# Pairing an antibody with the arginines and apolar patches of ThiS

The site on ThiS, a bacterial sulfur carrier protein, posed a mixed chemical problem. Charged arginines lay beside apolar side chains and exposed backbone, so an antibody Fv had to cover greasy surface without leaving buried polar groups unpaired. All structures and binding outcomes described here were predicted by computation, and none was measured.

Target sequence: MLVHLNRQPVDCPTASTLQELLNSLGLSDRKGIAVARNDLVVPRPRWPQTPLQENDSITLIQATQGG

Starting Fv: VH: EVQLVESGGGLVQPGGSLRLSCAASGFTFSRSYMNWVRQAPGKGLEWVGEILNKNDRYTTHYAESVKGRFTISRDDSKNSLYLQMNSLKTEDTAVYYCARLPQYTVTGGKIHNLDSPWGQGTTVTVSS VL: DIVMTQTPLSLSVTPGQPASISCKSSQSLDADDGLKLLNWVLQKPGQSPQRLIYEASNRDSGVPDRFSGSGSGTDFTLKISRVEAEDVGVYYCMQNGVGITFGQGTKLEIK

Here is the predicted structure of the unmutated complex.
């Protein structure tokens, strides 16, 4: 499955949820990040129940990085 | 002006069905997650369920008390939200509100809080 | 489900006096980047609910500055510095993390 992370394509053949994707990228324990799916923020408690779908746009937002 | 207007409430017997509608205006309905919330006479607020937007495949979630009996749908071309209520029980008697509950968007790398409007409610009475 | 517990369930306040409402959640409502998934909603007599506070402490547009919200983790507070007659109604805390749940409500009356 192909998704876009900050506009970069990422192949995630074993990840089926937002939580699994972030685990595979080493980002799930990172503090100070917010994550949006298709322009809506997904709060951290919802990451395990947020399914990934083909061509989803995932945006990471960090306190030291802005748009 | 942002508005949500519910309609379709009324008196129905136990075991019956009723369909509620909510007409939205003044915001981008098609990008919003939408909710139904109810309030039984003299009681507090109870979340009924939500429907997500097109990008999230119109996924629905329901409170356990209504799961299997209620169905939320939407028509983005009409800016309308619906609640189909089947197998109604006396405990379903309530004022039903249409609402956009708190959500956050990302634009330009920044998080923005969306307005959280509520409708005026429509009354459903389930009794013999 | 995240359980939301409000105390007290009823307040009777002399006009001009302060009021304080506590809301406790069964799980932390702290999210990323300081986002707090706790909101306050007021239902005035005969009216539909309206949001007062989002992200625990931010007043919605048109909400007087005598309303203030605070807290983090599982413990949140709504304060009214000087209660006015128009403040009567039922105050609900609400979480928007996993699912949506409301507190039981706190009825504010003028004595």
């Amino acid at each position: 499955m192909l998704v876009h992370l900050n506009r970069q394509p990422v192949d995630c053949p074993t990840a089926s949820t937002l939580q699994e994707l972030l685990n595979s990228l080493g980002l799930s324990d990172r503090k100070g990040i917010a994550v949006a799916r298709n322009d809506l923020v997904v709060p951290r408690p919802r990451w395990p129940q947020t399914p990934l779908q083909e061509n989803d746009s995932i945006t990471l937002i960090q306190a030291t990085q802005g748009g | 002006e942002v508005q949500l207007v519910e309609s379709g409430g009324g008196l129905v017997q136990p075991g019956g069905s009723l369909r509620l509608s909510c007409a939205a205006s003044g915001f981008t309905f098609s990008r919003s997650y939408m909710n139904w919330v109810r309030q039984a006479p003299g009681k507090g607020l109870e979340w009924v369920g939500e429907i997500l937007n097109k990008n999230d495949r119109y996924t629905t979630h329901y409170a356990e008390s209504v799961k299997g009996r209620f169905t939320i749908s939407r028509d983005d071309s009409k800016n309308s939200l619906y609640l189909q209520m089947n197998s109604l029980k006396t405990e379903d008697t309530a004022v039903y509100y249409c609402a956009r509950l708190p959500q956050y968007t990302v634009t330009g790398g920044k998080i923005h809080n969306l307005d959280s409007p509520w409708g005026q409610g429509t009354t459903v009475t389930v009794s013999s | 489900d995240i359980v939301m517990t409000q105390t007290p369930l009823s307040l009777s306040v002399t006009p001009g006096q302060p009021a304080s409402i506590s809301c406790k959640s069964s799980q932390s409502l702290d999210a990323d980047d300081g986002l707090k998934l706790l909101n306050w909603v007021l239902q005035k007599p005969g009216q539909s609910p309206q949001r007062l506070i989002y992200e625990a402490s931010n007043r919605d547009s048109g909400v007087p500055d005598r309303f203030s919200g605070s807290g983090s983790g599982t413990d949140f507070t709504l304060k009214i510095s000087r209660v006015e007659a128009e403040d009567v109604g039922v105050y609900y805390c609400m979480q928007n993390g996993v699912g949506i749940t409301f507190g039981q409500g706190t009825k504010l009356e003028i004595k």

Numbering runs sequentially along each chain and follows no antibody scheme. Antibody residues are marked heavy-chain or light-chain, and the others belong to ThiS.

At the start, CDR-H3 paired with the target backbone at D39 and V41, while heavy-chain V106 rested against A36 and I61. Salt bridges joined heavy-chain D56 to R37, heavy-chain E50 to R46, and light-chain D32 to R44. Each candidate was made from, and compared with, the best design so far, called the incumbent.

## The polar rim around N38 and R44

Heavy-chain R31K, in CDR-H1, left predicted affinity about the same and was not kept. The arginine only grazed D39 and L40, and the lysine grazed L40 alone, so the substitution preserved the charge at a marginal contact.

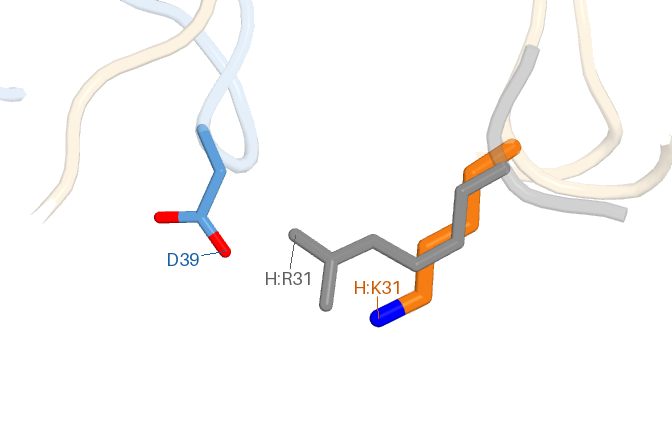
Heavy-chain R31K near ThiS D39, with the old side chain in gray, the new one in orange and the target in blue. Here and below, any dashes link polar atoms that lie close in one sampled model; only those that persist from model to model count as bonds in the text.

Heavy-chain N55H, in CDR-H2, performed on a par with the starting design in silico. Histidine lay against N38, as asparagine had, and added a backbone hydrogen bond to it without evident benefit.

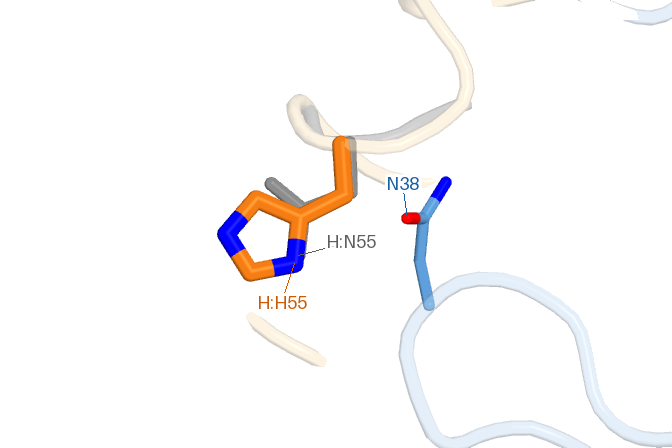
Heavy-chain N55H beside ThiS N38.

Light-chain D32Y, in CDR-L1, was predicted to bind worse. The aspartate had leaned on R44 and formed a salt bridge with it, whereas the tyrosine could not be placed reliably. Loss of the charge pair was a plausible cause, though what the ring did remained uncertain.

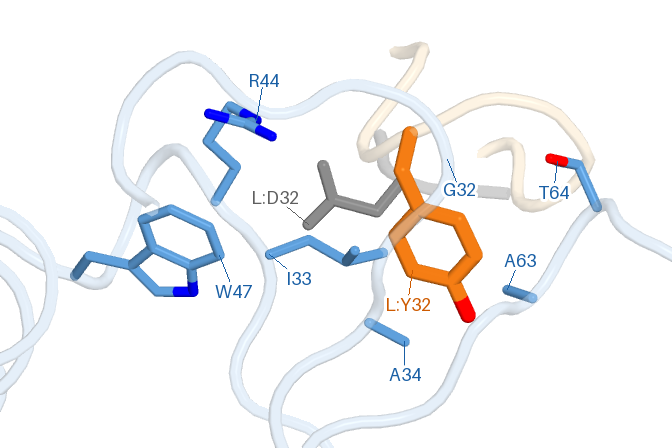
Light-chain D32Y among ThiS G32, I33, A34, R44 and W47.

Heavy-chain N55D outperformed the starting design in silico and became the incumbent. Where asparagine had simply touched N38, aspartate hydrogen-bonded to it, packed against R37 and made a backbone hydrogen bond to Q53. A carboxylate probably suited the positive surroundings of R37. Elsewhere, heavy-chain Q103 replaced heavy-chain T105 against L40, and heavy-chain R57 let go of Q53.

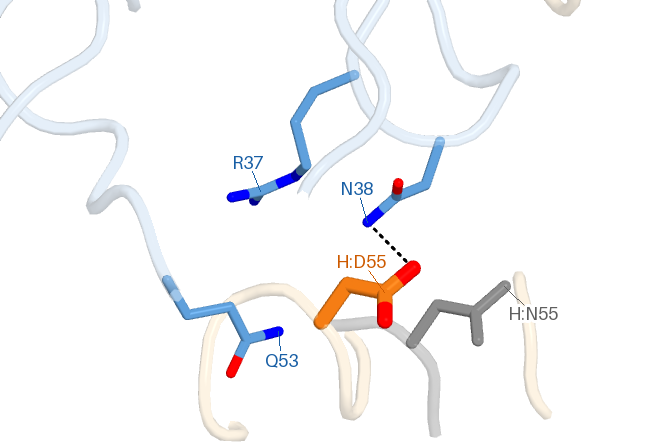
Heavy-chain N55D with ThiS R37, N38 and Q53.

## The heavy-chain loops over V41, R37 and Q53

Heavy-chain Y104N, in CDR-H3, made no appreciable difference to predicted binding. Asparagine retained both the packing against V41 and the hydrogen bond between the main chains, which suggested that this contact did not require an aromatic ring.

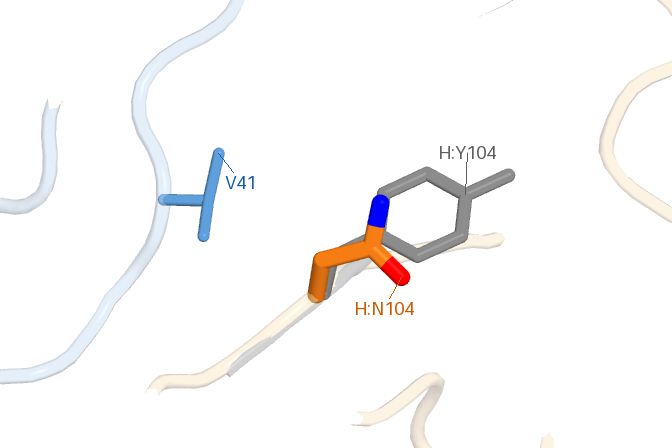
Heavy-chain Y104N against ThiS V41.

A candidate combining heavy-chain N53R and D55E with light-chain D33S matched the incumbent in silico and was set aside. The arginine reached the backbone of R37 and N38 and settled on L40, which asparagine had only brushed. Glutamate kept the negative charge but exchanged the aspartate's hydrogen bonds for a backbone bond to R37. Serine stayed against A34. Gains and losses may have cancelled, but the substitutions were not tested separately.

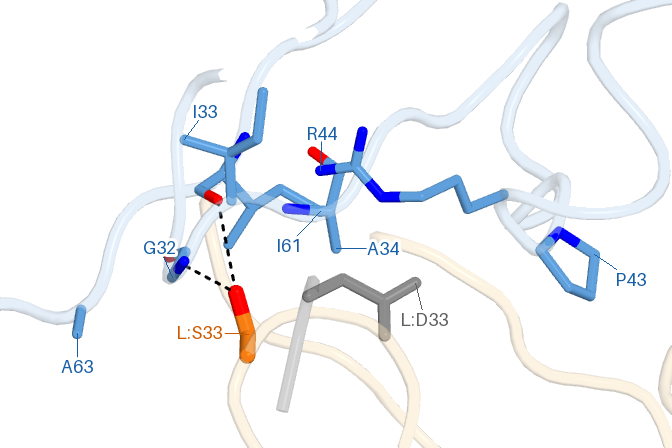
Light-chain D33S near ThiS G32, I33, A34 and R44.

Together, heavy-chain E50Q, D55S and R57K lowered predicted affinity. Glutamine lost the salt bridge to R46, serine merely touched N38 without the aspartate's hydrogen bonds, and lysine lay against Q53 where arginine had met P51. Removing acids from a loop facing target arginines was a likely cause, although no single substitution could be blamed.

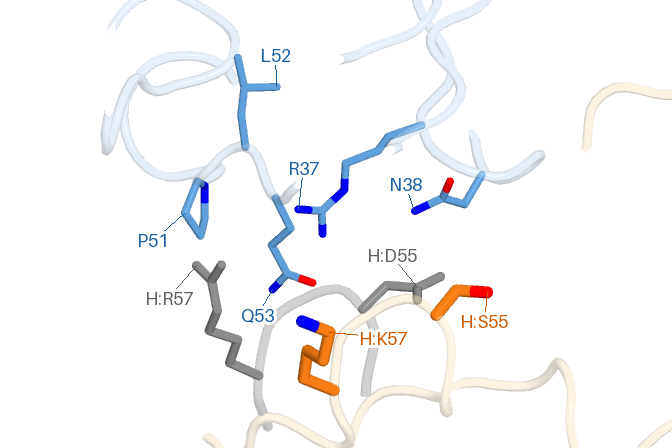
Heavy-chain D55S and R57K with ThiS R37, N38, P51 and Q53.

Heavy-chain R31K, now made alongside heavy-chain D55, underperformed in silico. Arginine had skimmed N38, D39 and L40, while lysine skimmed only L40. Such faint contacts did not explain why a previously neutral substitution now carried a cost.

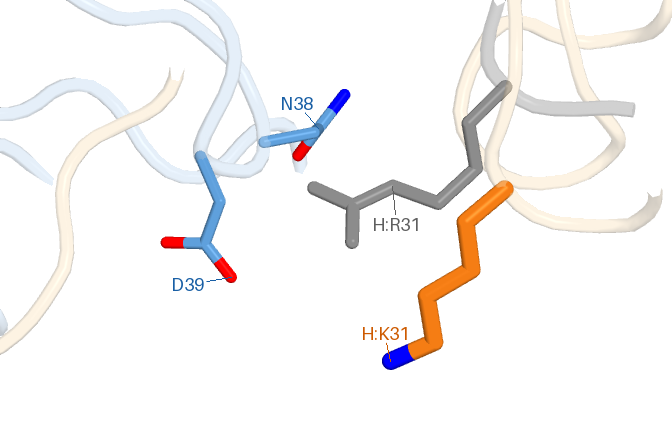
Heavy-chain R31K near ThiS N38 and D39.

With heavy-chain R57G, predicted affinity was lower. Glycine gave up the arginine's packing against P51 and made no lasting contact, although heavy-chain D55 gained a backbone hydrogen bond to R37. The lost packing or a looser CDR-H2 may have mattered in this background.

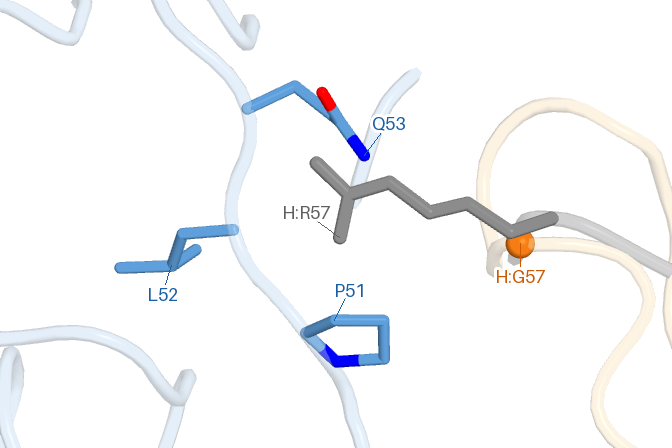
Heavy-chain R57G beside ThiS P51, L52 and Q53.

## The flanks of the site at G32 and Q53

Light-chain G34V was predicted to bind better and joined heavy-chain D55 in the incumbent. Glycine had made no stable contact, but valine nestled against G32, I33, A34 and A63. Its small branched side chain probably covered apolar surface that had been underused. Contacts also shifted further away: heavy-chain R57 regained Q53, and heavy-chain D55 lost its hydrogen bond to N38.

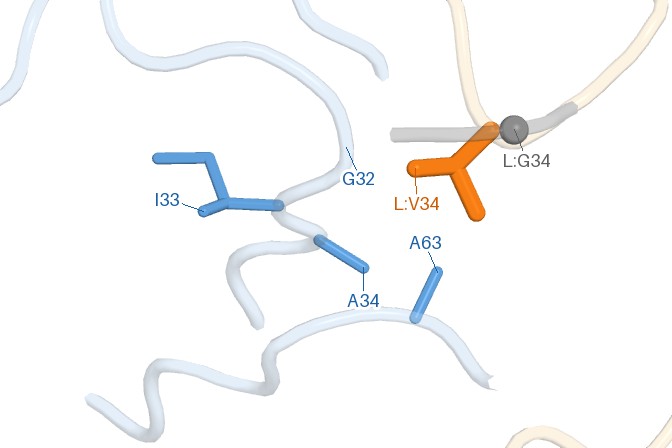
Light-chain G34V with ThiS G32, I33, A34 and A63.

Next door, light-chain D33Y underperformed the new incumbent in silico. In that incumbent, the aspartate hydrogen-bonded to the G32 backbone and formed a salt bridge with R44. Tyrosine kept only the packing against K31, and its bulk apparently could not make up for the lost polar contacts.

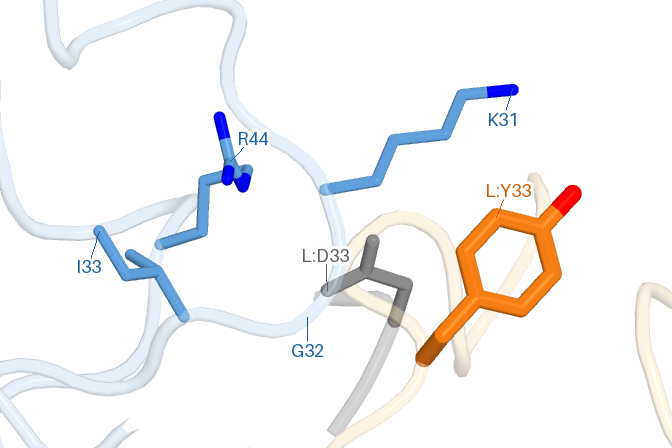
Light-chain D33Y near ThiS K31, G32, I33 and R44.

Heavy-chain R57G, repeated with light-chain V34 present, left predicted binding essentially unchanged. The arginine's hydrogen bond and packing with Q53 dwindled to a glancing touch. The side chain thus seemed dispensable here, and the contacts did not show why its removal had mattered earlier. The incumbent kept the arginine.

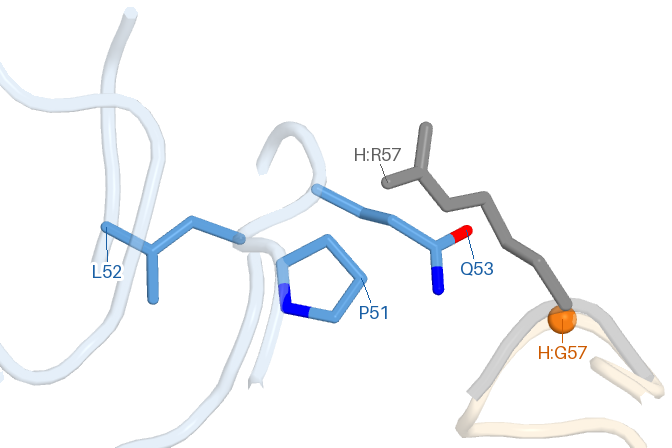
Heavy-chain R57G with ThiS P51, L52 and Q53.

## The light chain along the R44 to R46 helix

Light-chain A31D came out level with the incumbent in silico. Alanine had offered R44 only a backbone hydrogen bond, whereas aspartate packed against it, bonded to its backbone and formed a salt bridge. Meanwhile, light-chain D32 gained bonds to G32 and R44, and light-chain D33 lost its hold on K31 and G32. In a loop already rich in acids, another may just have redistributed the contacts.

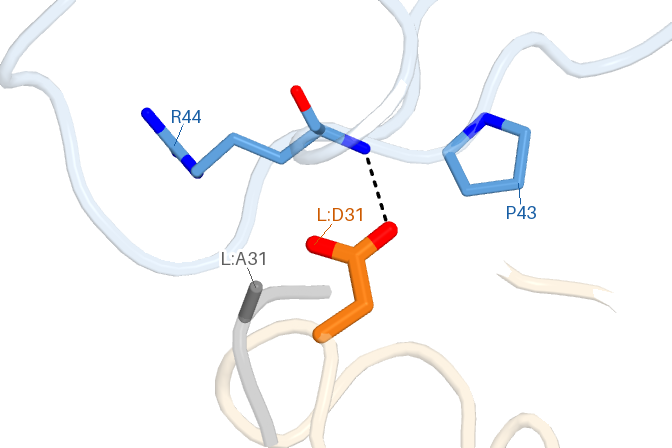
Light-chain A31D near ThiS P43 and R44, with the old binder laid onto the new pose.

Predicted affinity hardly moved with light-chain V98L, in CDR-L3, and the incumbent stood. Valine and leucine both rested on P45, so either aliphatic side chain appeared adequate against the proline ring.

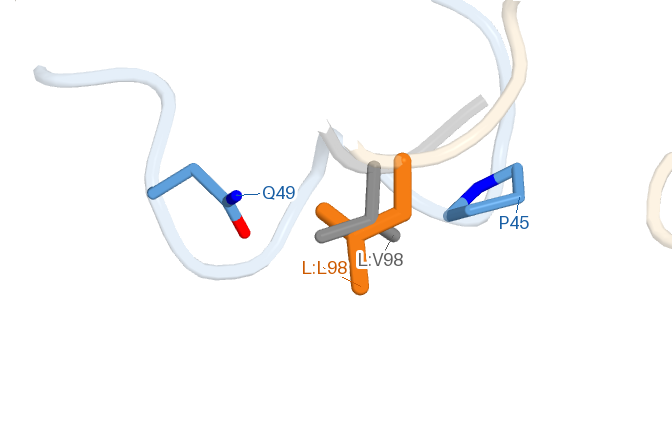
Light-chain V98L beside ThiS P45 and Q49.

## In and behind the contacts from R37 to V41

Heavy-chain D56H was predicted to bind worse. Histidine still lay against R37, but the aspartate's salt bridge to that residue and its hydrogen bond to N38 were gone. This CDR-H2 position probably depended on the carboxylate more than on filling space.

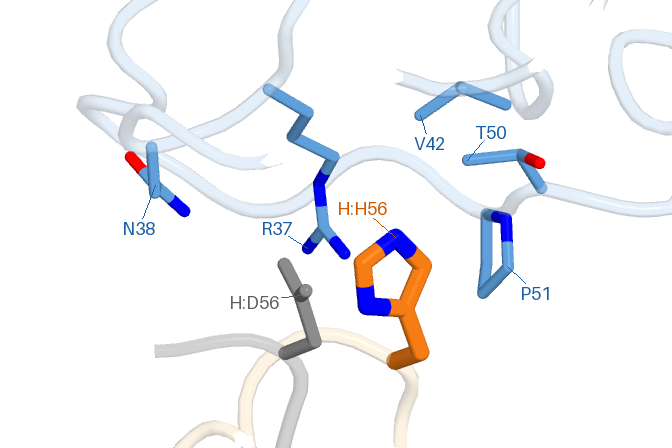
Heavy-chain D56H with ThiS R37, N38, V42, T50 and P51.

Heavy-chain S116D, at the base of CDR-H3, also gave a lower predicted affinity. Neither residue made steady contact with ThiS, so there was no direct explanation. An effect on loop positioning was possible, since contacts were rearranged around R37 and N38 and heavy-chain R57 lost its hydrogen bond to Q53.

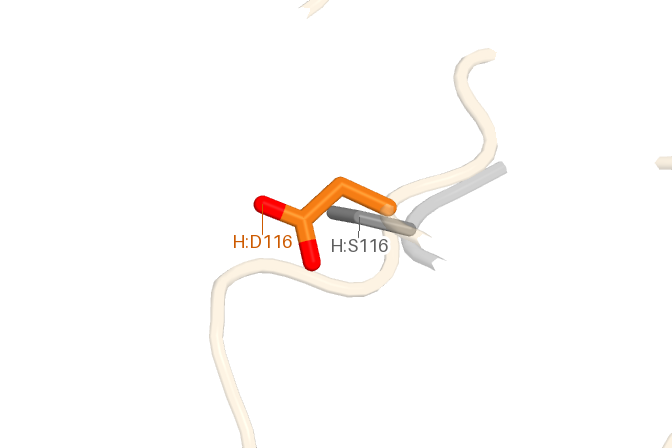
Heavy-chain S116D, with no target residue close enough to be drawn.

Heavy-chain Y33I, in CDR-H1, neither outperformed nor underperformed in silico. Isoleucine met L40 as tyrosine had, suggesting that apolar surface sufficed without the ring or hydroxyl.

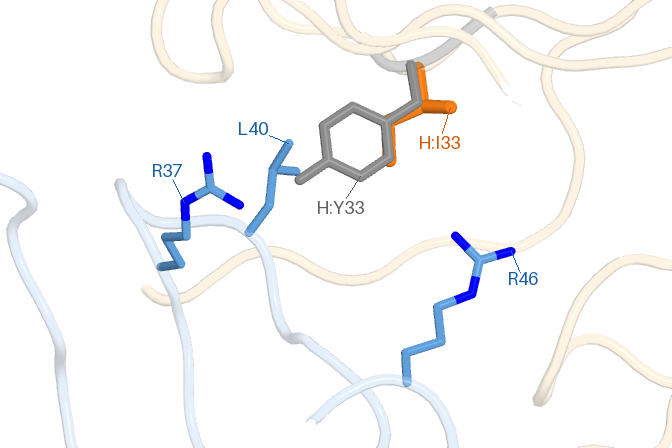
Heavy-chain Y33I near ThiS R37, L40 and R46.

A candidate combining heavy-chain N53M and Y104W with light-chain I100A had a higher predicted affinity and became the incumbent. Methionine packed against L40, which asparagine had scarcely reached. Tryptophan preserved the tyrosine's backbone pairing and packing with V41, and light-chain position 100 had no stable target contact before or after. Nearby, heavy-chain R31 engaged L40 and the N38 backbone, while heavy-chain Y33 moved from L40 to R46. Fuller apolar coverage of L40 and V41 was a reasonable explanation, but the gain could not be assigned to any one substitution.

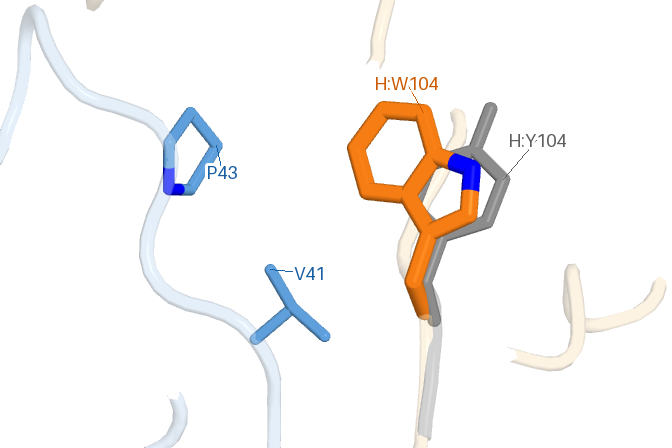
Heavy-chain Y104W with ThiS V41 and P43.

## The interface as a whole

That candidate was the best overall and was predicted to bind far better than the starting design, with a confidently modelled interface. It carried heavy-chain N53M, N55D and Y104W, together with light-chain G34V and I100A.

Final Fv: VH: EVQLVESGGGLVQPGGSLRLSCAASGFTFSRSYMNWVRQAPGKGLEWVGEILMKDDRYTTHYAESVKGRFTISRDDSKNSLYLQMNSLKTEDTAVYYCARLPQWTVTGGKIHNLDSPWGQGTTVTVSS VL: DIVMTQTPLSLSVTPGQPASISCKSSQSLDADDVLKLLNWVLQKPGQSPQRLIYEASNRDSGVPDRFSGSGSGTDFTLKISRVEAEDVGVYYCMQNGVGATFGQGTKLEIK

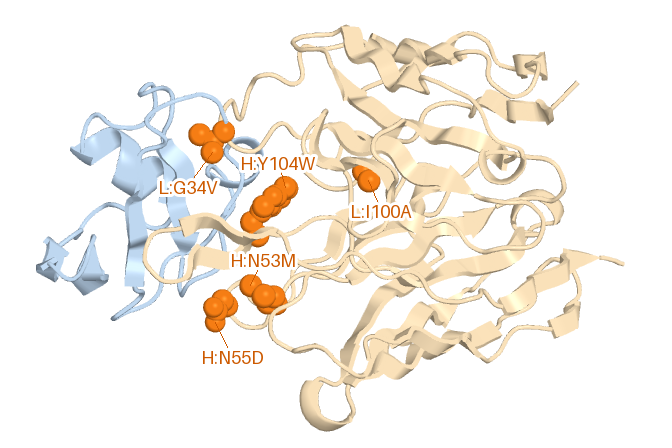
The whole final complex, with ThiS in pale blue, the Fv in pale orange and the side chains that differ from the start as orange spheres.

The predictions favored acids facing the target's arginines: heavy-chain D55 and D56 at R37, light-chain D32 near R44, and heavy-chain E50 at R46, though the last was changed only in combination. Extra acid was no general remedy, giving no predicted gain at light-chain position 31 and a loss at heavy-chain position 116.

Between the charges, they favored apolar cover, with valine at light-chain position 34 over the patch formed by I33, A34 and A63 and, as part of a combined change, methionine at heavy-chain position 53 on L40. CDR-H3 held the center by backbone pairing through heavy-chain positions 104 and 106, with valine at the latter against A36 and I61. Heavy-chain position 104 tolerated both small polar and aromatic side chains, while heavy-chain position 33 and light-chain position 98 accepted other apolar ones.

The predictions argued against tyrosine at light-chain positions 32 and 33 and against removing the CDR-H2 acids. They also made heavy-chain R31 and R57 safer to keep, since replacing either alone was neutral in one background and unfavorable in another.